Researcher: This site on a TNT domain-containing protein from Nocardia mixes aromatic rings, acidic side chains and loop backbone, so a binder has to cover greasy surface while satisfying polar groups.

The target sequence is: MGSAVPAEPFFPGSSGSGSAAPNEPCRPGTPDIAPETTTFYDADRQYLGPDPLPEQPPVAPLLPGYQRFGALDADAFVAKYRTDEGWWIYPPDDGFEVLNGEPVRYEEVLSPGERLDRFGYAGGAFLAPQGDSFAERALPPQNLNTPSGTPLSNYHQYCVLESFRVDAGPIAAWFEQPGGGTQYKLESSYLPEAGQALSVTWLLDNGYLVEERPTGTDAP

The starting design, a 68-residue minibinder, is: MLTEKQEVILELAKLLFPDNPVVQTSFQRMTIAQFRYNYKEIKEYLEKKGKDIEKTAKEVEEILKKYQ

Backbone model:
């Protein structure tokens, strides 16, 4: 009958960077579509992101301290992080920080009411705790562009409806960004019914997540 | 130095978004299985935007069959 309750000095990341309290019910909602990015840092290299950077919530509050190329100029950045074919060069180990030759990643259960976010289409396998700064995510500047038909910077907020397991851990420094935020990586071994199709879209379709409208929009 | 699977994803993205190389790279980290699962929503998005994608959809679906 006993439960093996672990010693719990802290519940890290439950609240913080402007996210809703973890025990509040999910509030399903669809974010407003934002104007497509038409002014770029470099009009000939639009993958280097918008300029000016987004100036409105919910994205603008995540950008203080962001330096597009860190200490590099644009040409050095492109030489370091893009292939000749025009693809981004992503870090090894799914982008988890490596300590002593091993990626720091551990199983974590995401529980109902936890708030997550993502810069990008839902077809991917990565999420973050809602509100981590953009620089902490070590994403390329392209992820700040607003594609046609999407919210600002293709930024989405999600709320957990049903528990599921992920790999969790600190994000490696990459794209000249410090990293150090948390990423959650979807793993098929934790959700075998999804198989290799596992993605944020699958979680939305199958009742694990719901999208929420960002609170900074003040819609009544 | 793309892998065979990455080349398939790029081909699919180019068929669906021929005039937007930035959007094309948004797919680069997807597996083929993830692409197949999300294809319905991509197709609906393009149809909602008024694109006549009947011929493109046939080509995409033929490629996806080869890589099941």
């Amino acid at each position: 009958m006993g439960s093996a309750v672990p010693a719990e000095p802290f519940f890290p990341g439950s609240s913080g960077s402007g996210s809703a309290a973890p025990n509040e019910p999910c509030r399903p909602g669809t974010p407003d579509i934002a104007p497509e990015t038409t002014t770029f840092y470099d009009a000939d290299r639009q993958y280097l992101g918008p300029d000016p950077l987004p100036e409105q919530p919910p994205v603008a509050p995540l950008l203080p301290g962001y330096q597009r190329f860190g200490a590099l100029d644009a040409d050095a950045f492109v030489a370091k992080y893009r292939t000749d074919e025009g693809w981004w060069i992503y870090p090894p180990d799914d982008g988890f920080e490596v300590l002593n030759g091993e990626p720091v990643r551990y199983e974590e259960v995401l529980s109902p009411g936890e708030r997550l976010d993502r810069f990008g289409y839902a077809g991917g396998a990565f999420l973050a705790p809602q509100g981590d700064s953009f620089a902490e995510r070590a994403l390329p500047p392209q992820n700040l562009n607003t594609p046609s038909g999407t919210p600002l910077s293709n930024y989405h907020q999600y709320c957990v409806l049903e528990s599921f397991r992920v790999d969790a851990g600190p994000i490696a420094a990459w794209f000249e960004q410090p990293g150090g935020g948390t990423q959650y990586k979807l793993e098929s071994s934790y959700l075998p019914e999804a198989g290799q199709a596992l993605s944020v879209t699958w979680l939305l379709d199958n009742g694990y997540l719901v999208e929420e409208r960002p609170t900074g929009t003040d819609a009544p | 130095m793309l892998t065979e699977k990455q080349e398939v994803i790029l081909e699919l993205a180019k068929l669906l978004f021929p005039d937007n190389p930035v959007v094309q790279t948004s797919f680069q980290r997807m597996t083929i299985a993830q692409f197949r699962y999300n294809y319905k929503e991509i197709k609906e998005y393009l149809e909602k935007k008024g694109k006549d994608i009947e011929k493109t959809a046939k080509e995409v679906e033929e490629i996806l069959k080869k890589y099941q």

Modeller: The structures and binding outcomes here all come from computer prediction, not measurement. Mutated residues are always the binder's, and the partners they touch are the target's.

Researcher: In helix 2, Val22 lies against the target's Gln46, Tyr47 and Gln142, its backbone hydrogen-bonding to Gln142, while Ser26 touches Tyr121. What is the binding consequence of valine 22 to isoleucine with serine 26 to valine?

Modeller: Greatly reduced predicted binding, so the starting design stays. The mutant cannot be placed reliably on the target. Extra bulk may crowd this helix face, but neither mutation can be blamed alone.

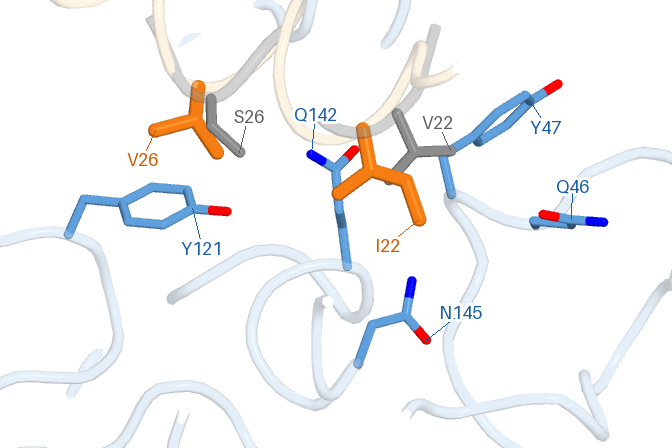
Valine 22 to isoleucine and serine 26 to valine, overlaid on the earlier pose, with old side chains gray, new ones orange, and target residues including Tyr47, Tyr121 and Gln142 blue. Only one of the repeated predictions is pictured each time, with dashes for its possible hydrogen bonds; some don't hold up in repeat predictions, and the text doesn't count them.

Researcher: Thr25 hydrogen-bonds to the target's Gln142. Gln28 sits against Trp87, Trp88 and Tyr90 and bonds to Trp88's backbone; Gln34 touches Ala197 and bonds to Leu198's backbone. Would threonine 25 to serine, glutamine 28 to glutamate and glutamine 34 to glutamate together mature affinity?

Modeller: No, predicted affinity erodes severely, and no dependable binding mode emerges. Glutamate cannot donate a hydrogen bond to a backbone carbonyl as glutamine can, which may contribute.

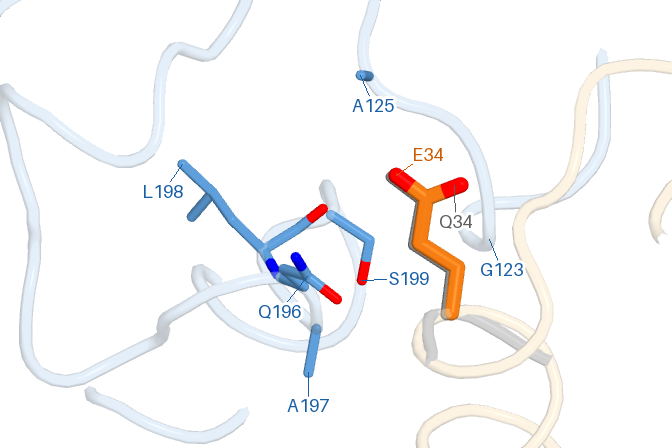
Glutamine 34 to glutamate, overlaid on the earlier pose near target Ala197 and Leu198.

Researcher: In helix 3, Ala33 touches the target's Gln196. Tyr37 covers Ala197, Thr201, Trp202 and Asp205, hydrogen-bonding to the last, and Asn38 bonds to Thr201. Any benefit from alanine 33 to glutamate, tyrosine 37 to glutamine and asparagine 38 to alanine?

Modeller: None. The set is a major predicted liability, and its position on the target is uncertain. Giving up both a broad ring and a bonding amide probably weakens this helix's hold.

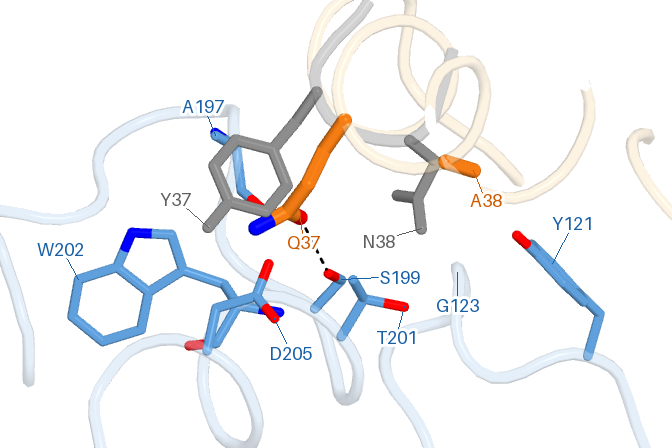
Tyrosine 37 to glutamine and asparagine 38 to alanine, with target Thr201, Trp202 and Asp205.

Researcher: Val23, in helix 2, only grazes the target's Tyr121. Would valine 23 to methionine disrupt binding?

Modeller: No, it greatly enhances predicted binding, and this mutant becomes the best design so far. Met23 rests against Tyr121, and the binder's Ala33 gains contact with the target's Ala197. The longer, flexible side chain seems to bridge a gap, and sulfur-containing groups generally sit well against aromatic rings.

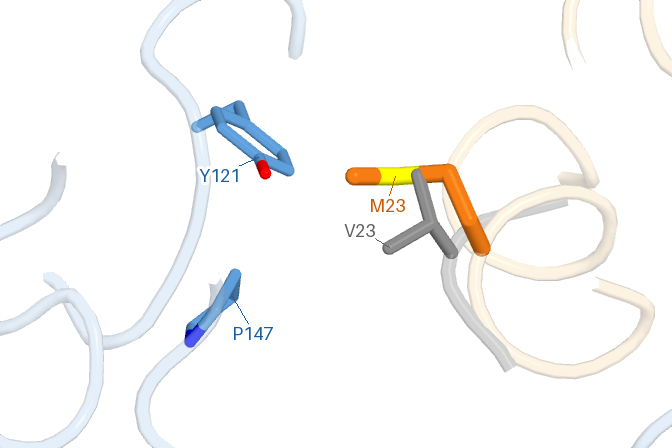
Valine 23 to methionine, with target Tyr121 and Pro147.

Researcher: With Met23 now on the target's Tyr121, does methionine 23 to tryptophan improve binding, or is it a liability?

Modeller: It's a large predicted liability. Trp23 meets the target's Pro147 instead of Tyr121, suggesting that the rigid indole cannot settle where methionine does.

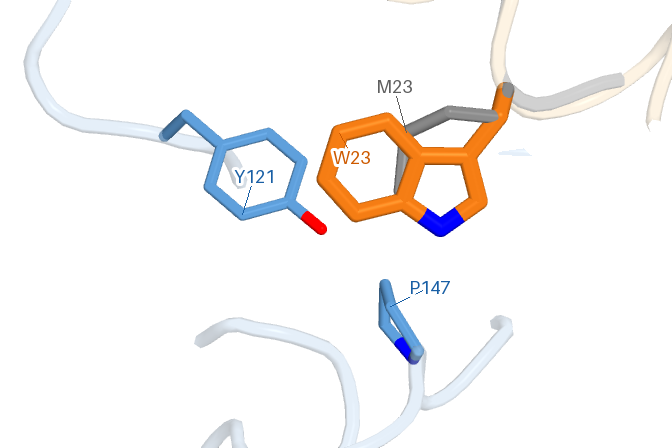
Methionine 23 to tryptophan, with target Tyr121 and Pro147.

Researcher: Leu2, in the opening loop, leans on the target's Trp87. Can you tell me whether leucine 2 to isoleucine improves or worsens binding?

Modeller: Neither; it looks neutral in the prediction, so Leu2 stays. Ile2 touches the target's Glu85 instead. Contacts this near the chain's end may contribute little.

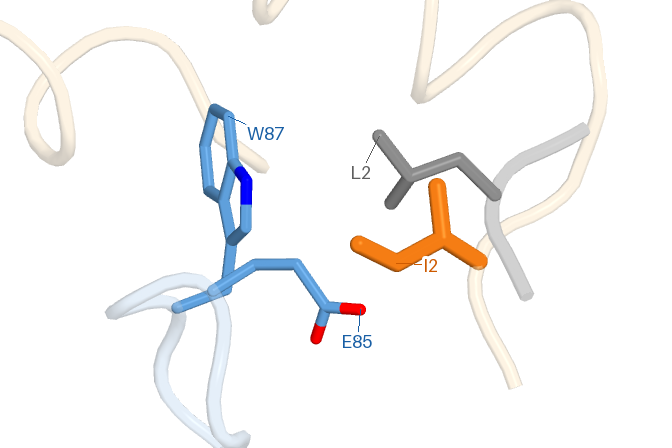
Leucine 2 to isoleucine, with target Glu85 and Trp87.

Researcher: Gln34, in helix 3, contacts the target's Ala197 and hydrogen-bonds to Leu198's backbone. Summarise the effect of glutamine 34 to valine.

Modeller: Sharply reduced predicted binding, with no trustworthy placement. Valine is short, branched and has no amide, so this single mutation suggests that reaching the target's backbone matters.

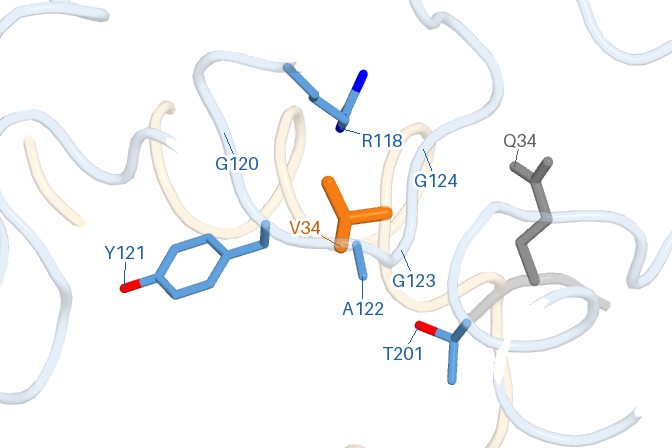
Glutamine 34 to valine, overlaid on the earlier pose, with target Tyr121, Gly123 and Thr201.

Researcher: Met23 contacts the target's Tyr121, and Ala33 contacts Gln196 and Ala197. Would methionine 23 to phenylalanine with alanine 33 to glutamine count as affinity-maturing?

Modeller: No, computed affinity falls steeply. Both new residues keep the same partners, so the contacts don't explain the loss, and the two mutations' effects cannot be separated.

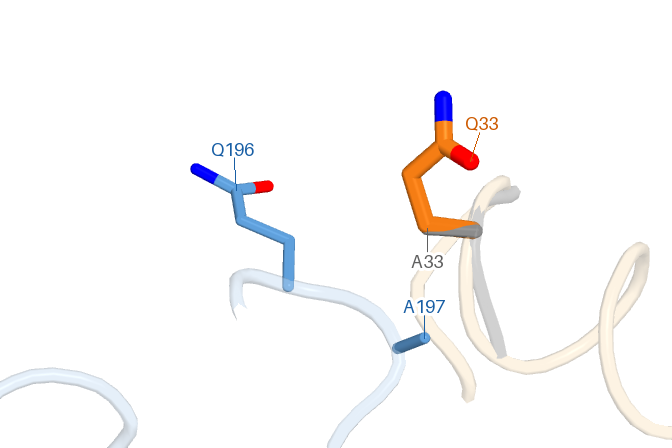
Alanine 33 to glutamine, with target Gln196 and Ala197.

Researcher: Gln28, in helix 2, lies against the target's Trp87 and Tyr90 and hydrogen-bonds to Trp88's backbone. Any binding benefit from glutamine 28 to methionine?

Modeller: None. It's a severe predicted liability, leaving no convincing arrangement of the complex. Methionine is about as long as glutamine but cannot replace its hydrogen bond, so greasy contact alone seems insufficient among these rings.

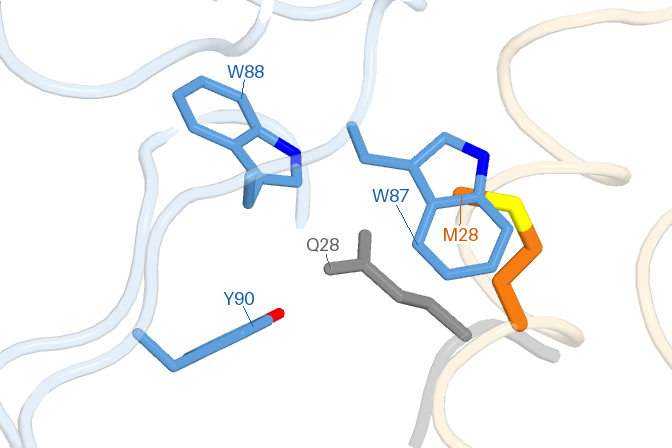
Glutamine 28 to methionine, overlaid on the earlier pose near target Trp87, Trp88 and Tyr90.

Researcher: Ala33 and Gln34 lie along the target's loop from Gln196 to Leu198. Would alanine 33 to glutamate with glutamine 34 to glutamate disrupt binding?

Modeller: Yes, modelled binding is heavily disrupted. Glu33 keeps Gln196 but loses Ala197, while Glu34 shifts to the target's Ser199 without the bond to Leu198. The missing donor is a plausible cause, and adjacent negative charges may also be costly to take out of water.

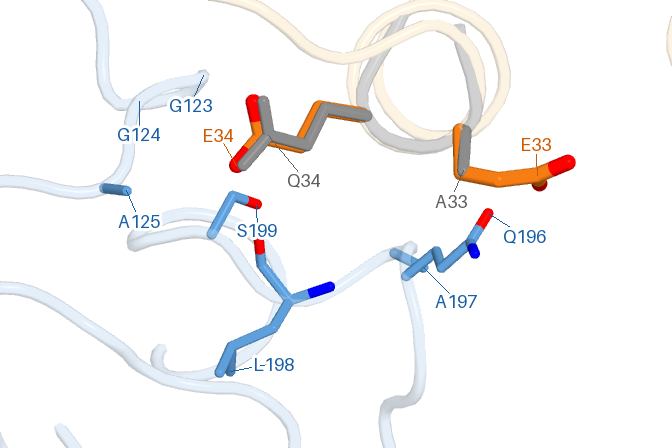
Glutamine 34 to glutamate and alanine 33 to glutamate, with target Gln196, Ala197, Leu198 and Ser199.

Researcher: Asn38, in helix 3, touches and hydrogen-bonds to the target's Thr201. Is asparagine 38 to leucine an improvement or a liability?

Modeller: A large liability in the prediction, and the mutant's contacts are too uncertain to describe. Leucine has a similar shape without the polar atoms, which points to the hydrogen bond as the important feature.

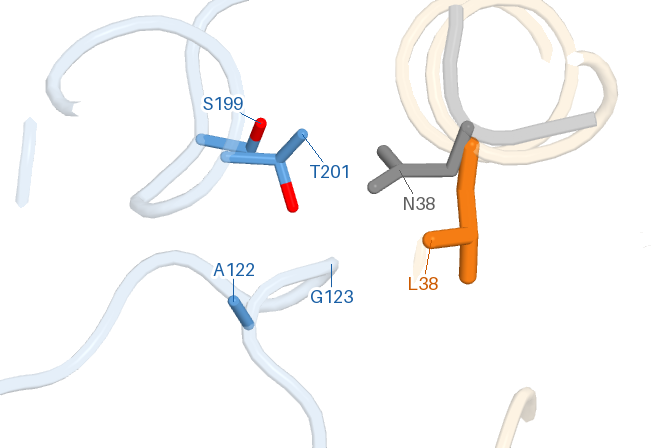
Asparagine 38 to leucine, with target Gly123, Ser199 and Thr201.

Researcher: Leu10, in helix 1, touches the target's Trp87, and Tyr37 spans Ala197, Thr201, Trp202 and Asp205. Does leucine 10 to phenylalanine with tyrosine 37 to leucine improve or worsen binding?

Modeller: It worsens predicted binding. Phe10 still meets Trp87. Leu37 keeps Thr201 and Trp202 but loses Ala197 and the hydrogen bond to Asp205. The binder's Gln34 and Tyr45 gain packing against the target's Ser199 and Ser148, respectively, apparently without compensating. Losing tyrosine's reach and hydroxyl is the likelier cause, though it isn't isolated.

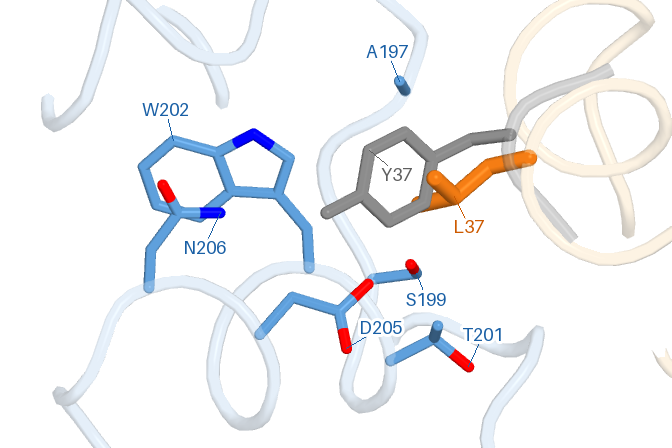
Tyrosine 37 to leucine, with target Ala197, Thr201, Trp202 and Asp205.

Researcher: Asn20, in a loop, has no lasting target contact, while Thr25 hydrogen-bonds to the target's Gln142. What follows from asparagine 20 to aspartate with threonine 25 to serine?

Modeller: Enhanced predicted binding, so both join Met23 in the best design so far. Asp20 has no regular partner, Ser25 only brushes Gln142 and the region around Trp87, and the binder's Ser26 loses the target's Tyr121. Those contacts don't explain the gain, though aspartate might stabilise the start of helix 2. Since Ser25 is tolerated here, the glutamates look more suspect in the earlier mutant that included it.

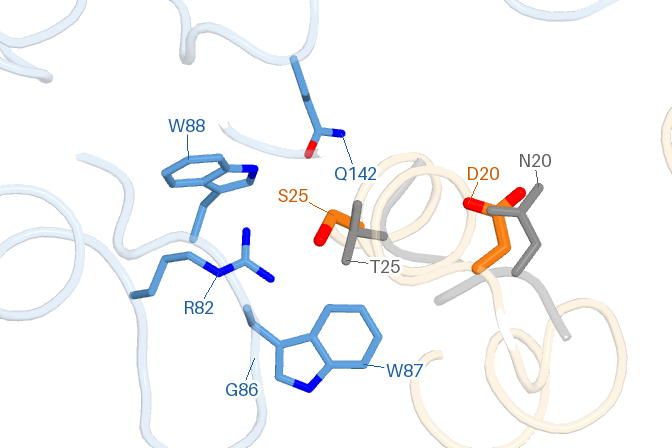
Threonine 25 to serine and asparagine 20 to aspartate, with target Arg82, Trp87 and Gln142.

Researcher: Arg36, in helix 3, makes no consistent contact with the target. Would arginine 36 to lysine mature affinity?

Modeller: No, expected affinity stays flat, and Arg36 is retained. Lys36 also lacks a partner and preserves the charge, so presumably little changes.

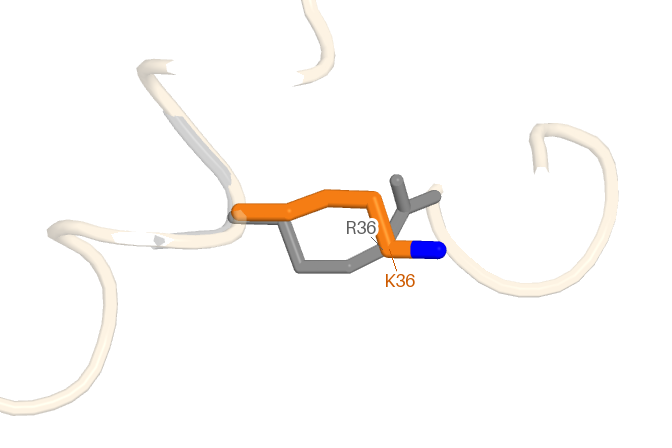
Arginine 36 to lysine, with no target residue near enough to draw.

Researcher: Ala33 still touches the target's Gln196 and Ala197, and Gln34 still meets Ala197 and bonds to Leu198's backbone. Any benefit from alanine 33 to leucine with glutamine 34 to methionine?

Modeller: None. Predicted binding is far weaker, with no well-defined docking. That fits a need for the amide at position 34, although crowding by Leu33 could contribute.

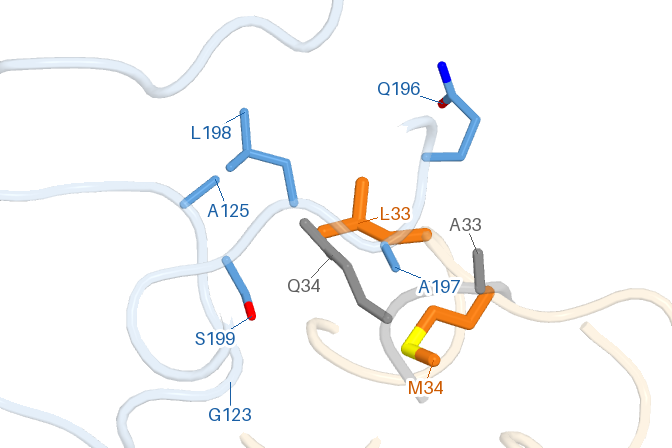
Glutamine 34 to methionine and alanine 33 to leucine, overlaid on the earlier pose near target Gln196, Ala197 and Leu198.

Researcher: Lys14, in helix 1, just skims the target's Glu85. Would lysine 14 to methionine disrupt binding?

Modeller: No, modelled binding looks undisturbed, and Lys14 stays. Met14 makes no persistent contact, so the glancing approach to Glu85 probably adds little in this design.

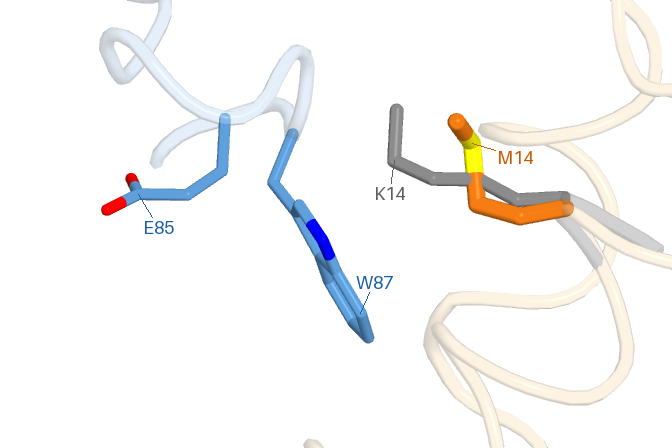
Lysine 14 to methionine, with target Glu85 and Trp87.

Researcher: In helix 3, Asn38 bonds to the target's Thr201, and Lys49 forms a salt bridge with the target's Glu36. Does asparagine 38 to histidine with lysine 49 to glycine improve binding, or is it a liability?

Modeller: It's a predicted liability. His38 sits against the target's Gly123 instead of bonding to Thr201, and Gly49 loses the salt bridge. Either loss could matter, and glycine may also loosen the helix.

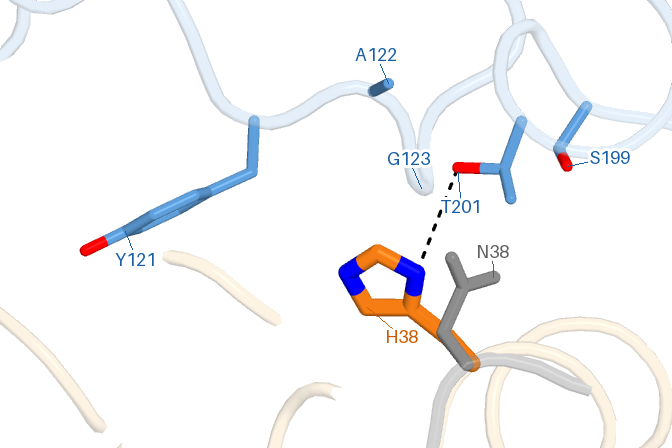
Asparagine 38 to histidine, with target Gly123 and Thr201.

Researcher: In helix 1, Leu10 rests on the target's Trp87, while Lys5 and Glu11 have no stable partners there. Do lysine 5 to asparagine, leucine 10 to glutamine and glutamate 11 to lysine together improve or worsen binding?

Modeller: They improve predicted binding and are carried forward. Gln10 keeps the packing against Trp87 and adds a hydrogen bond to it. The binder's Lys14 now touches Trp87 and bonds to Glu85's backbone, and its Ser26 regains Tyr121. Glutamine may suit an indole that offers both a flat face and a polar NH, and Lys11 may complement the acidic Glu85 from a distance, but no single mutation can take the credit.

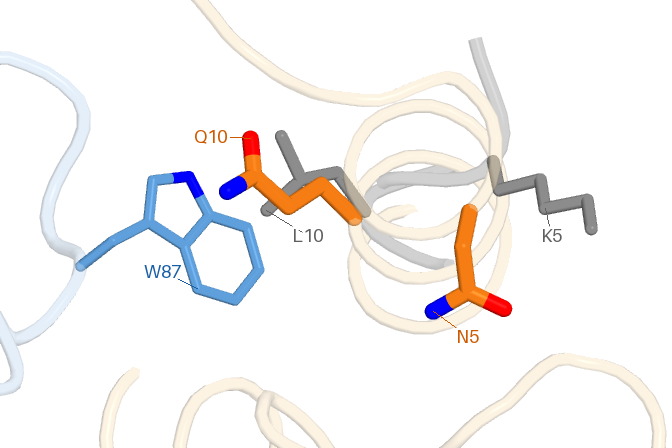
Leucine 10 to glutamine and lysine 5 to asparagine, with target Trp87.

Researcher: Which design is best overall?

Modeller: That last mutant, predicted to bind far better than the start, with a confidently modelled interface. It carries Asn5, Gln10, Lys11, Asp20, Met23 and Ser25.

Its sequence is: MLTENQEVIQKLAKLLFPDDPVMQSSFQRMTIAQFRYNYKEIKEYLEKKGKDIEKTAKEVEEILKKYQ

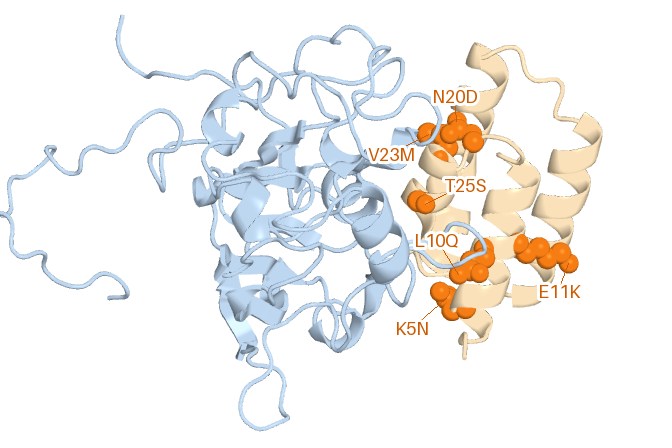
The whole final complex, with the target pale blue, the binder pale orange, and side chains that differ from the start as orange spheres.

Researcher: What does this target want from a binder?

Modeller: The predictions favor side chains that pack and hydrogen-bond at once. The clearest cases are the binder's amides: Gln28 bonding to the backbone of the target's Trp88, Gln34 to the backbone of Leu198, and Asn38 to Thr201. At binder position 23, they favor flexible methionine against the target's Tyr121 over short valine or bulky tryptophan.

With less certainty, because the mutations come in groups, they favor the binder's Tyr37 reaching the target's Asp205, Gln10 on Trp87, and keeping the compact Val22, Ser26 and Ala33. Binder positions 2 and 36 tolerate conservative swaps. What the predictions disfavor is replacing the amides at 28, 34 and 38 with hydrophobic residues, and probably also putting acids at 28 or 34 or extra bulk at 33.